Researcher: The target is a DUF4442 domain-containing protein from Actinomycetota, possibly just one domain of it.

Target sequence: MPNVDFDAIAKGMAMAVPFVGYLGIEIEEISAGEATVVLPRRNELTNHVGSQHAGALFTVAETASGAAFVAAFAVRMGDVTPLARSAEIEFLKIASGAITASAKLGVDAAEALAILDAEGKVEFPCEVELSDKSGTVVATATVGWHVRLKDPSPV

Starting nanobody: QVQLQESGGGLVQAGGSLRLSCAASGIIFDDFRVAWYRQTPGKQRERIAIIYLSGKIKYVDSVKGRFTISRDDAKNTMYLQMNSLIPEDTAVYYCNLGRRRGGGPEEFWGRGTQVTVSS

In silico complex, binder last:
């Protein structure tokens, strides 16, 4: 991935998922198995007490997980059927202002690809930390990924 | 109507400094990423500095350590402090605001200010 175009990936993800674009979510950094994605502060995204809505927090976490996955599997996306089979989020503190979701696959990207090639499938978590501008962790999320090689058609 | 106005450009000798400003009217900065671009004739416009929504700052290598981007959201103004200027910094400099909305990316550009660095 030496020539990863960060802007092109961000644009492609926004076009693929209209809800992500609607929330104004932006990808700041992306590399194999890691992503930094930001949820802006807007009045439309606040909850009844004026902090970030829980659904928006989950969406930015899910988006960050997807970006980390796409970056890790970029050269193999045509060969695989990916599935985010589970997700959980824990809200730890009031989430005020812009919120940064930092996602990391719970497995080395090269290792995950090797397992996929050897076994035809691989499973791994993606861990996401959500923090405010001060660096305080306000929420955490875990997304469970299941990735399989596409079946060749039997002849 | 959104307007971006750059100021502070001009002619300076190599080794000198300039401070660029970009003031916005008709819009509030706070949910925008802000950036400075520069362009020489016949070449593509290059992003040289950015402040992301997270507050993280990045520079291209050719200006790192010499240029500093900043913003003052209370004044709807962004800045570029340019030190240790070299002739290769000669370009038109543009400020840029960017964000995403439901209808897609939203961007605003200043008109540009010329910076000329003489040897």
């Amino acid at each position: 991935m030496p020539n990863v175009d960060f802007d092109a990936i961000a644009k492609g993800m926004a076009m693929a998922v209209p809800f992500v674009g609607y929330l104004g979510i932006e990808i700041e950094e992306i590399s194999a198995g890691e992503a930094t994605v930001v949820l802006p502060r807007r009045n439309e995204l606040t909850n009844h007490v004026g902090s970030q809505h829980a659904g928006a927090l989950f969406t930015v976490a899910e988006t960050a997980s997807g970006a980390a996955f796409v970056a890790a599997f970029a050269v193999r996306m045509g060969d695989v059927t990916p599935l985010a089979r589970s997700a959980e989020i824990e809200f730890l503190k009031i989430a005020s202002g812009a919120i940064t979701a930092s996602a990391k696959l719970g497995v080395d990207a090269a290792e995950a690809l090797a397992i996929l090639d050897a076994e035809g499938k691989v499973e791994f978590p993606c861990e996401v930390e959500l923090s405010d501008k001060s660096g305080t962790v306000v929420a955490t999320a875990t997304v469970g990924w299941h990735v399989r090689l596409k079946d060749p058609s039997p002849v | 109507q959104v307007q971006l106005q750059e100021s502070g450009g001009g002619l300076v000798q190599a080794g000198g400094s300039l401070r660029l400003s970009c003031a916005a009217s008709g819009i509030i900065f706070d949910d925008f990423r802000v950036a400075w671009y520069r362009q020489t004739p016949g070449k593509q416009r290059e992003r040289i500095a950015i402040i992301y929504l997270s507050g993280k700052i990045k520079y291209v290598d050719s200006v790192k350590g010499r240029f500093t981007i900043s913003r003052d959201d209370a004044k709807n103004t962004m800045y570029l402090q340019m030190n240790s200027l070299i002739p290769e910094d000669t370009a038109v400099y543009y400020c840029n605001l960017g964000r995403r909305r439901g209808g897609g990316p939203e961007e605003f550009w200043g008109r540009g200010t010329q910076v000329t660095v003489s040897s």

Numbering runs sequentially along each chain. Where does the nanobody sit?

Modeller: Against the target's acidic strand residues Glu26, Glu28 and Glu29, and the loop carrying Arg42. All structures and binding outcomes here are computed, not measured.

Researcher: The first variant has Tyr52→Phe in CDR2, with Arg99→Leu and Arg100→Lys in CDR3. Tyr52 rests on target Glu28 and Arg99 lies near target Arg42. Arg100 contacts the target's Ala14, Gly24, Glu26 and Arg42. What would you expect?

Modeller: Expect much weaker binding. No reliable pose emerges, and the three mutations can't be judged separately. The start remains our baseline.

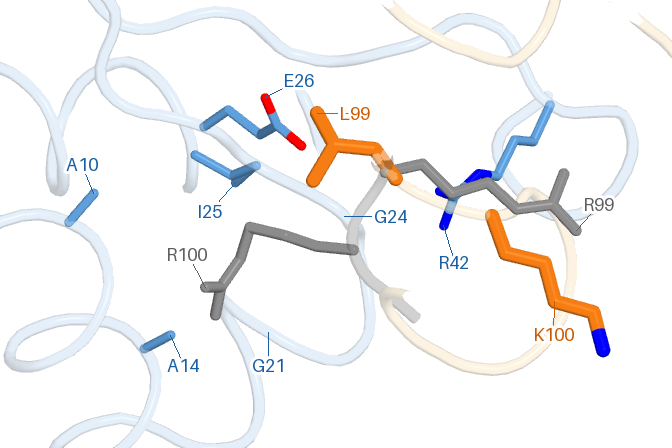
Arg100→Lys and Arg99→Leu, laid onto the earlier pose near target Glu26 and Arg42, with old side chains gray, new ones orange and target residues blue. In every panel, a dashed line is a polar contact in that particular model; the description keeps to bonds found in a majority of the models.

Researcher: I'm considering Tyr52→Leu alone, replacing the ring against target Glu28. Better or worse?

Modeller: Better, by prediction, and it becomes the baseline. Leucine keeps that contact, so a smaller aliphatic side chain may simply fit more comfortably.

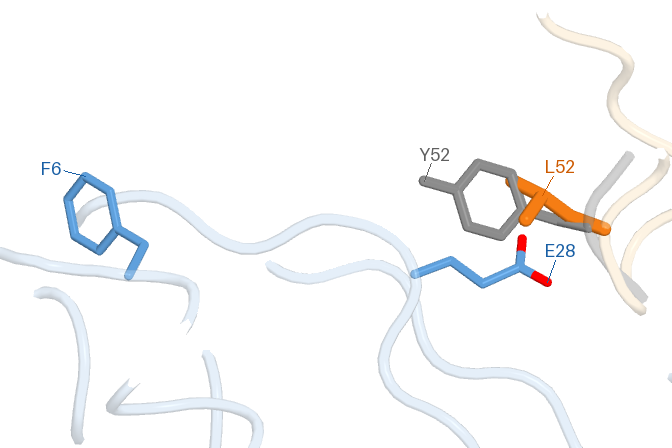
Tyr52→Leu with target Phe6 and Glu28.

Researcher: Asn96 in CDR3 has no steady target contact. Would Asn96→Arg mature affinity?

Modeller: No, predicted affinity stays about flat. Arginine finds no lasting partner either, and Asn96 stays.

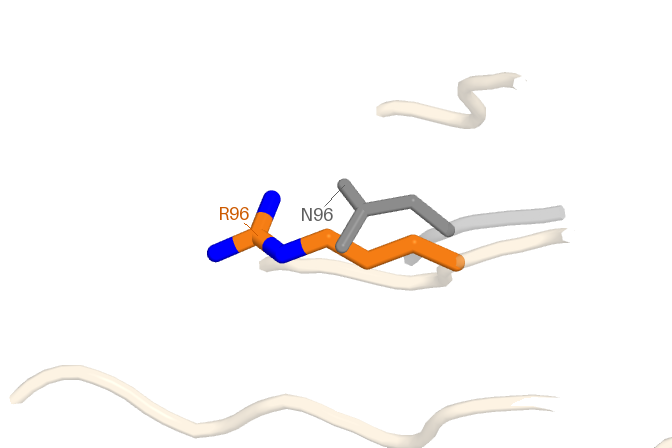
Asn96→Arg, with no target residue close enough to draw.

Researcher: Rate Leu52→Trp, at the contact with target Glu28: helps, hurts or neutral?

Modeller: It hurts predicted binding, so we keep leucine. Tryptophan still meets Glu28, but like tyrosine it may be bulkier than this spot prefers.

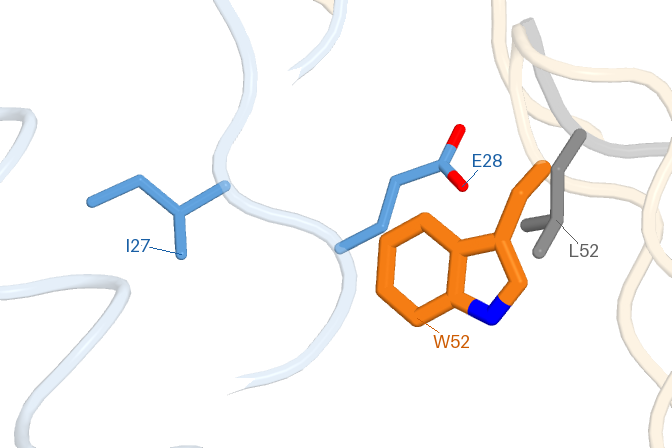
Leu52→Trp with target Ile27 and Glu28.

Researcher: In CDR2, Ser54 hydrogen-bonds to target Glu28 through backbone and side chain, and Lys56 forms a salt bridge with target Glu29. Could Ser54→Asn with Lys56→Met cost some grip?

Modeller: Yes, the modelled grip loosens drastically, leaving no dependable pose. Methionine cannot form a salt bridge and asparagine may spoil the hydrogen-bond geometry; either could be responsible.

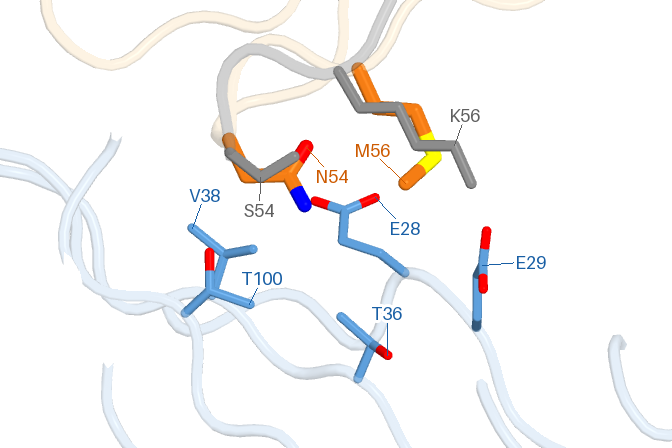
Ser54→Asn and Lys56→Met near target Glu28 and Glu29.

Researcher: What is the expected outcome of Arg33→Lys with Ser54→Asp? Arg33 in CDR1 pairs with target Glu26, and Ser54 with target Glu28.

Modeller: Greatly diminished binding is expected, and the complex is too uncertain to read. Aspartate plausibly repels Glu28, while lysine may not reproduce arginine's pairing. Neither is kept.

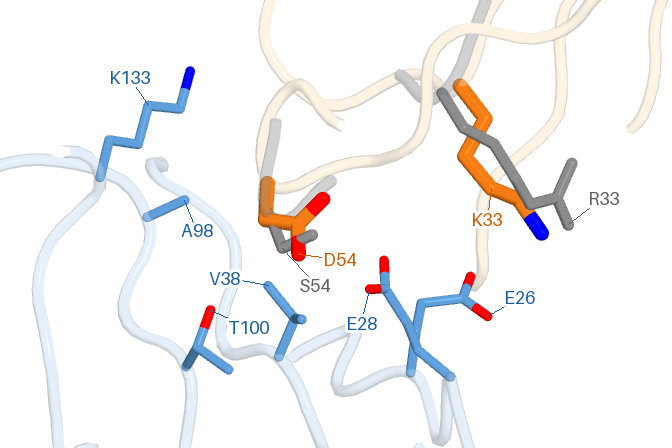
Ser54→Asp and Arg33→Lys near target Glu26 and Glu28.

Researcher: Next are Leu53→Ile, Arg100→Val and Arg101→Tyr. Leu53 lies on target Glu26 and Val38. Arg100 reaches target Ala14 and Gly24, with backbone hydrogen bonds to Glu26 and Arg42. Arg101 pairs with target Glu44 but sits against Arg42. Your expectation?

Modeller: Expect stronger binding; all three join the baseline. Ile53 adds target Pro40. Val100 trades target Ala14 for packing on Gly21 and Glu26, keeping its backbone bonds. Tyr101 gives up the salt bridge but rests on target Arg42 without charge repulsion. Any of these might explain the gain.

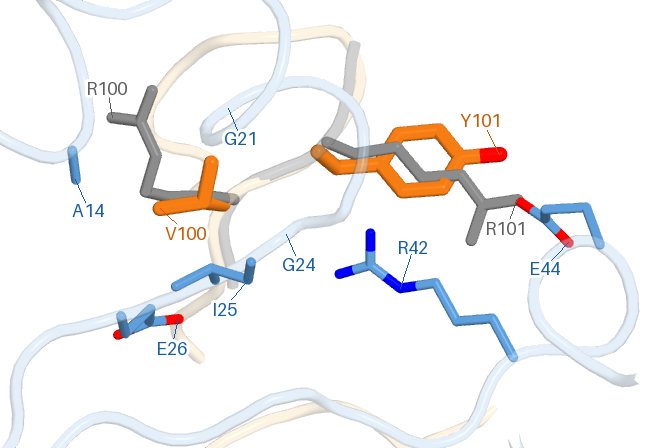
Arg100→Val and Arg101→Tyr with target Gly21, Glu26, Arg42 and Glu44.

Researcher: Pro105 in CDR3 makes no consistent contact. Would a Pro105→Leu variant bind better or worse?

Modeller: Neither, it's predicted to be about the same. Leucine doesn't settle against the target, and proline stays.

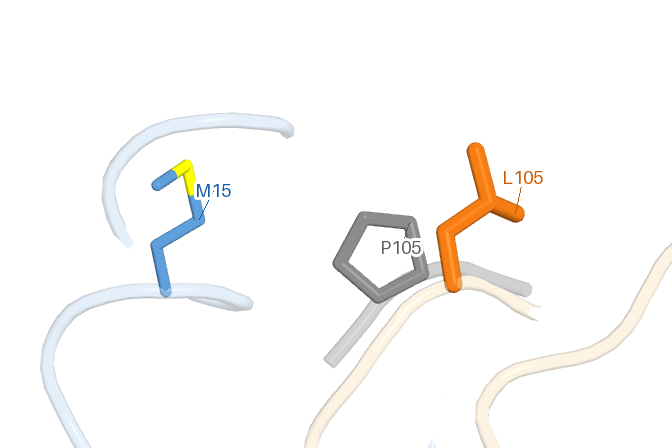
Pro105→Leu with target Met15.

Researcher: Asp31 in CDR1 forms a salt bridge with target Arg42, which Tyr101 also leans on. Would Asp31→Thr with Tyr101→His mature affinity?

Modeller: No, predicted affinity erodes sharply. Thr31 only grazes target Arg41, and His101 hardly reaches Arg42. Losing both holds on Arg42 probably outweighs the relief of binder Arg99 no longer lying near it.

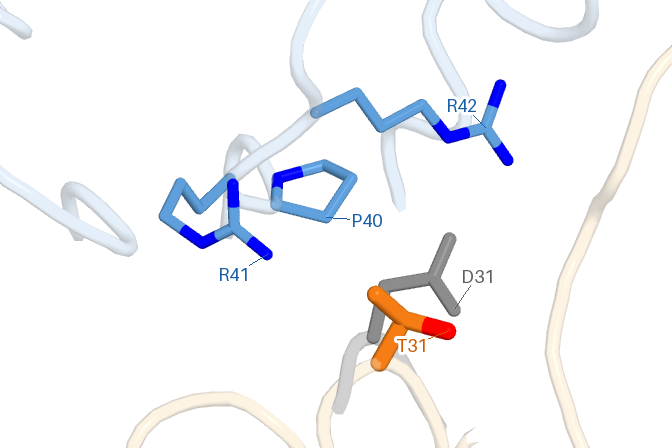
Asp31→Thr with target Pro40, Arg41 and Arg42.

Researcher: Rate Asp31→Gln, Ser54→Gln and Pro105→Trp together. Asp31 holds target Arg42, Ser54 holds target Glu28, and Pro105 has no regular partner.

Modeller: They hurt badly in the prediction, which yields no trustworthy pose. Neutralizing Asp31 and lengthening Ser54 both disturb polar contacts, though tryptophan can't be excused.

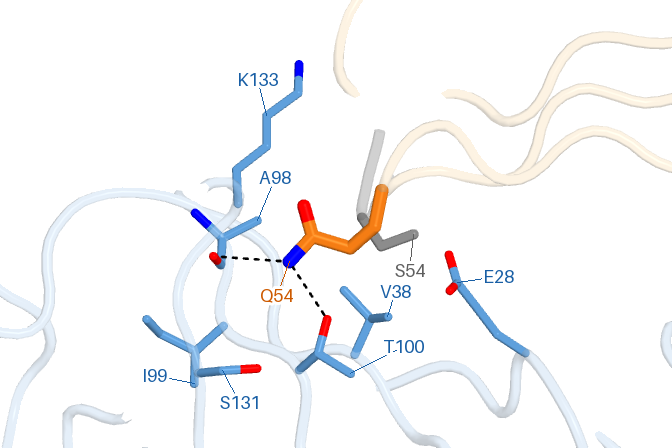
Ser54→Gln near target Glu28, Val38 and Thr100.

Researcher: Could Ser54→Gln with Arg99→Asp weaken the grip? Ser54 bonds to target Glu28, and Arg99 sits near the like-charged target Arg42.

Modeller: Yes, the predicted grip is far weaker, with no convincing placement. Aspartate should suit Arg42, but could repel the target's glutamates. Every Ser54 replacement so far accompanies a steep drop, though always alongside other mutations.

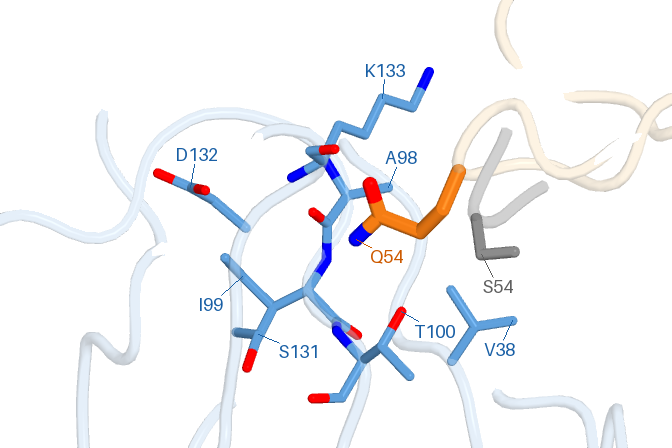
Ser54→Gln, laid onto the earlier pose near target Val38, Thr100 and Lys133.

Researcher: What about Asp30→Gln, Arg33→His and Val100→Tyr? Asp30 in CDR1 brushes target Arg41, Arg33 pairs with target Glu26, and Val100 fits against target Gly21, Gly24 and Glu26.

Modeller: Binding is expected to fall steeply, and no pose is credible. Mostly neutral histidine would be a poor partner for Glu26, and tyrosine may crowd the glycines, but neither effect is isolated.

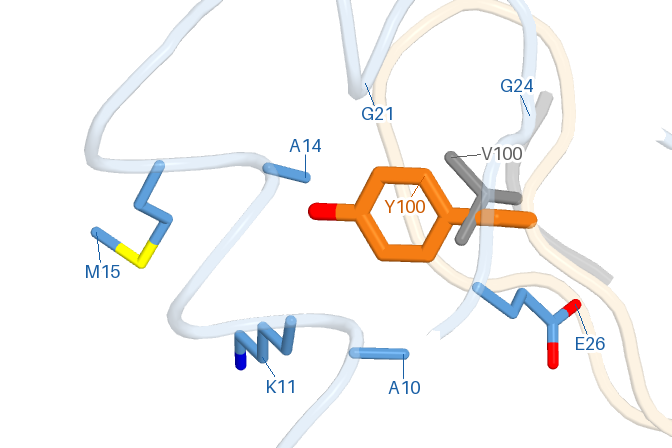
Val100→Tyr near target Ala14, Gly21, Gly24 and Glu26.

Researcher: What would you expect from Asp30→Glu alone, given Asp30's faint contact with target Arg41?

Modeller: Expect weaker binding, so Asp30 stays. Glu30 gains a salt bridge with target Arg41, but binder Asp31 also switches to Arg41, abandoning its bridge to Arg42. That pairing seems more valuable than the new ones.

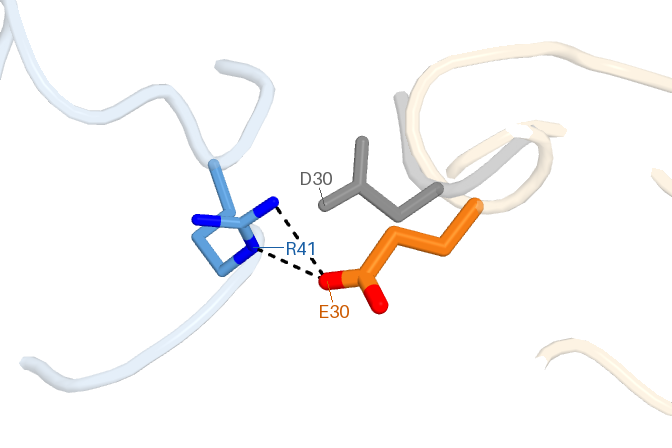
Asp30→Glu with target Arg41.

Researcher: Gly55 in CDR2 just skims target Lys133, and Pro105 has no stable contact. Would Gly55→Met with Pro105→His bind better or worse?

Modeller: Worse; predicted binding drops, and the baseline stands. Met55 settles against Lys133 while His105 finds no partner. The contacts don't explain the loss, though CDR2 may need glycine's backbone freedom.

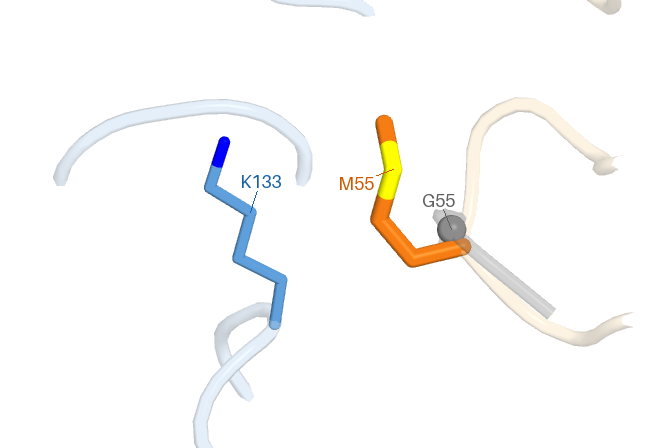
Gly55→Met with target Lys133.

Researcher: Would Asn96→Arg together with Pro105→Leu mature affinity? Neither existing residue steadily touches the target.

Modeller: Yes, predicted affinity improves, and both enter the baseline. Arg96 forms a salt bridge with target Asp7, and Leu105 lies against that residue. Binder Arg33 adds target Phe6 and Asp7, and framework Arg47 hydrogen-bonds to target Asn3. The pair apparently recruits the target's N-terminal segment. Each was neutral alone, suggesting cooperation, although Arg96 was assessed on an earlier baseline.

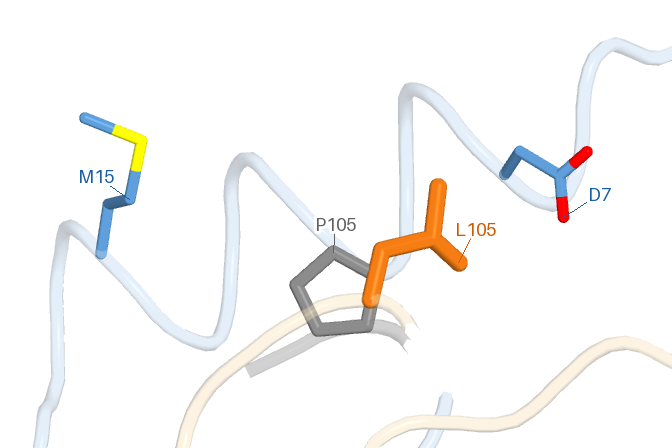
Pro105→Leu with target Asp7 and Met15.

Researcher: Rate Ile50→Leu, Lys58→Tyr and Arg99→Lys. Ile50 and Lys58 in CDR2 both rest on target Phe6, and Arg99 is near target Arg42.

Modeller: They hurt predicted binding and are left out. Leu50 keeps Phe6, but Tyr58 leaves it and scarcely reaches target Glu29, while Lys99 grazes target Glu26. Binder Val100 exchanges target Gly21 and Gly24 for Lys11, and binder Arg47 loses its backbone bond to target Asn3. These scattered losses probably add up.

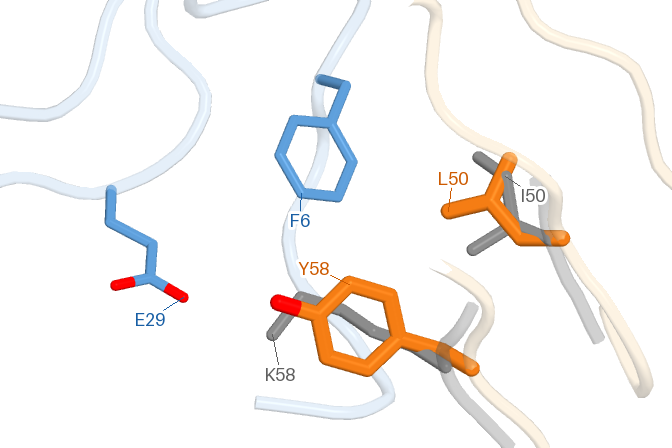
Lys58→Tyr and Ile50→Leu with target Phe6 and Glu29.

Researcher: Could Val100→Pro with Tyr101→Ile cost grip? Val100 touches target Ala10, Gly21 and Gly24, with backbone bonds to Glu26 and Arg42. Tyr101 lies on target Arg42 and hydrogen-bonds to Glu44.

Modeller: Yes, the modelled grip loosens greatly and the pose shifts. Pro100 loses both backbone bonds, likely in part because proline has no amide hydrogen. Ile101 loses Glu44 and hardly meets Arg42, and binder Asp31 moves to target Arg41. The baseline stays.

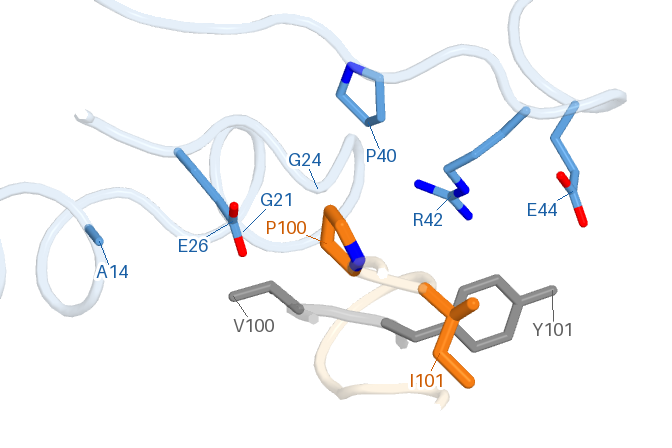
Val100→Pro and Tyr101→Ile near target Glu26, Arg42 and Glu44.

Researcher: Which design comes out best overall?

Modeller: The one carrying Tyr52→Leu, Leu53→Ile, Asn96→Arg, Arg100→Val, Arg101→Tyr and Pro105→Leu. It is predicted to bind far better than the start, with a confidently modelled interface.

Final sequence: QVQLQESGGGLVQAGGSLRLSCAASGIIFDDFRVAWYRQTPGKQRERIAIILISGKIKYVDSVKGRFTISRDDAKNTMYLQMNSLIPEDTAVYYCRLGRVYGGGLEEFWGRGTQVTVSS

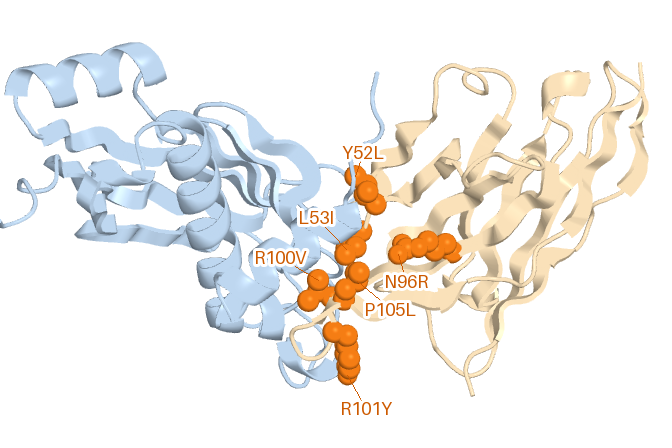
The whole final complex, with the target pale blue, the binder pale orange and side chains that differ from the start as orange spheres.

Researcher: So what does this target want from a binder?

Modeller: The predictions favor positive or hydrogen-bonding partners for its acidic strand: binder Arg33 for Glu26, Ser54 for Glu28 and Lys56 for Glu29, with aliphatic Leu52 and Ile53 alongside. They favor holding target Arg42 with acidic Asp31 and aromatic Tyr101, beside a compact Val100 whose backbone can hydrogen-bond. At the target's N-terminal helix, they favor Arg96 and Leu105 together against Asp7, with binder Ile50 and Lys58 on Phe6.

They disfavor large rings at binder position 52 and mutations that draw Asp31 away from target Arg42. Replacing Arg33 or Ser54, or putting proline or tyrosine at binder position 100, also looks risky, though that evidence comes only from combined mutations.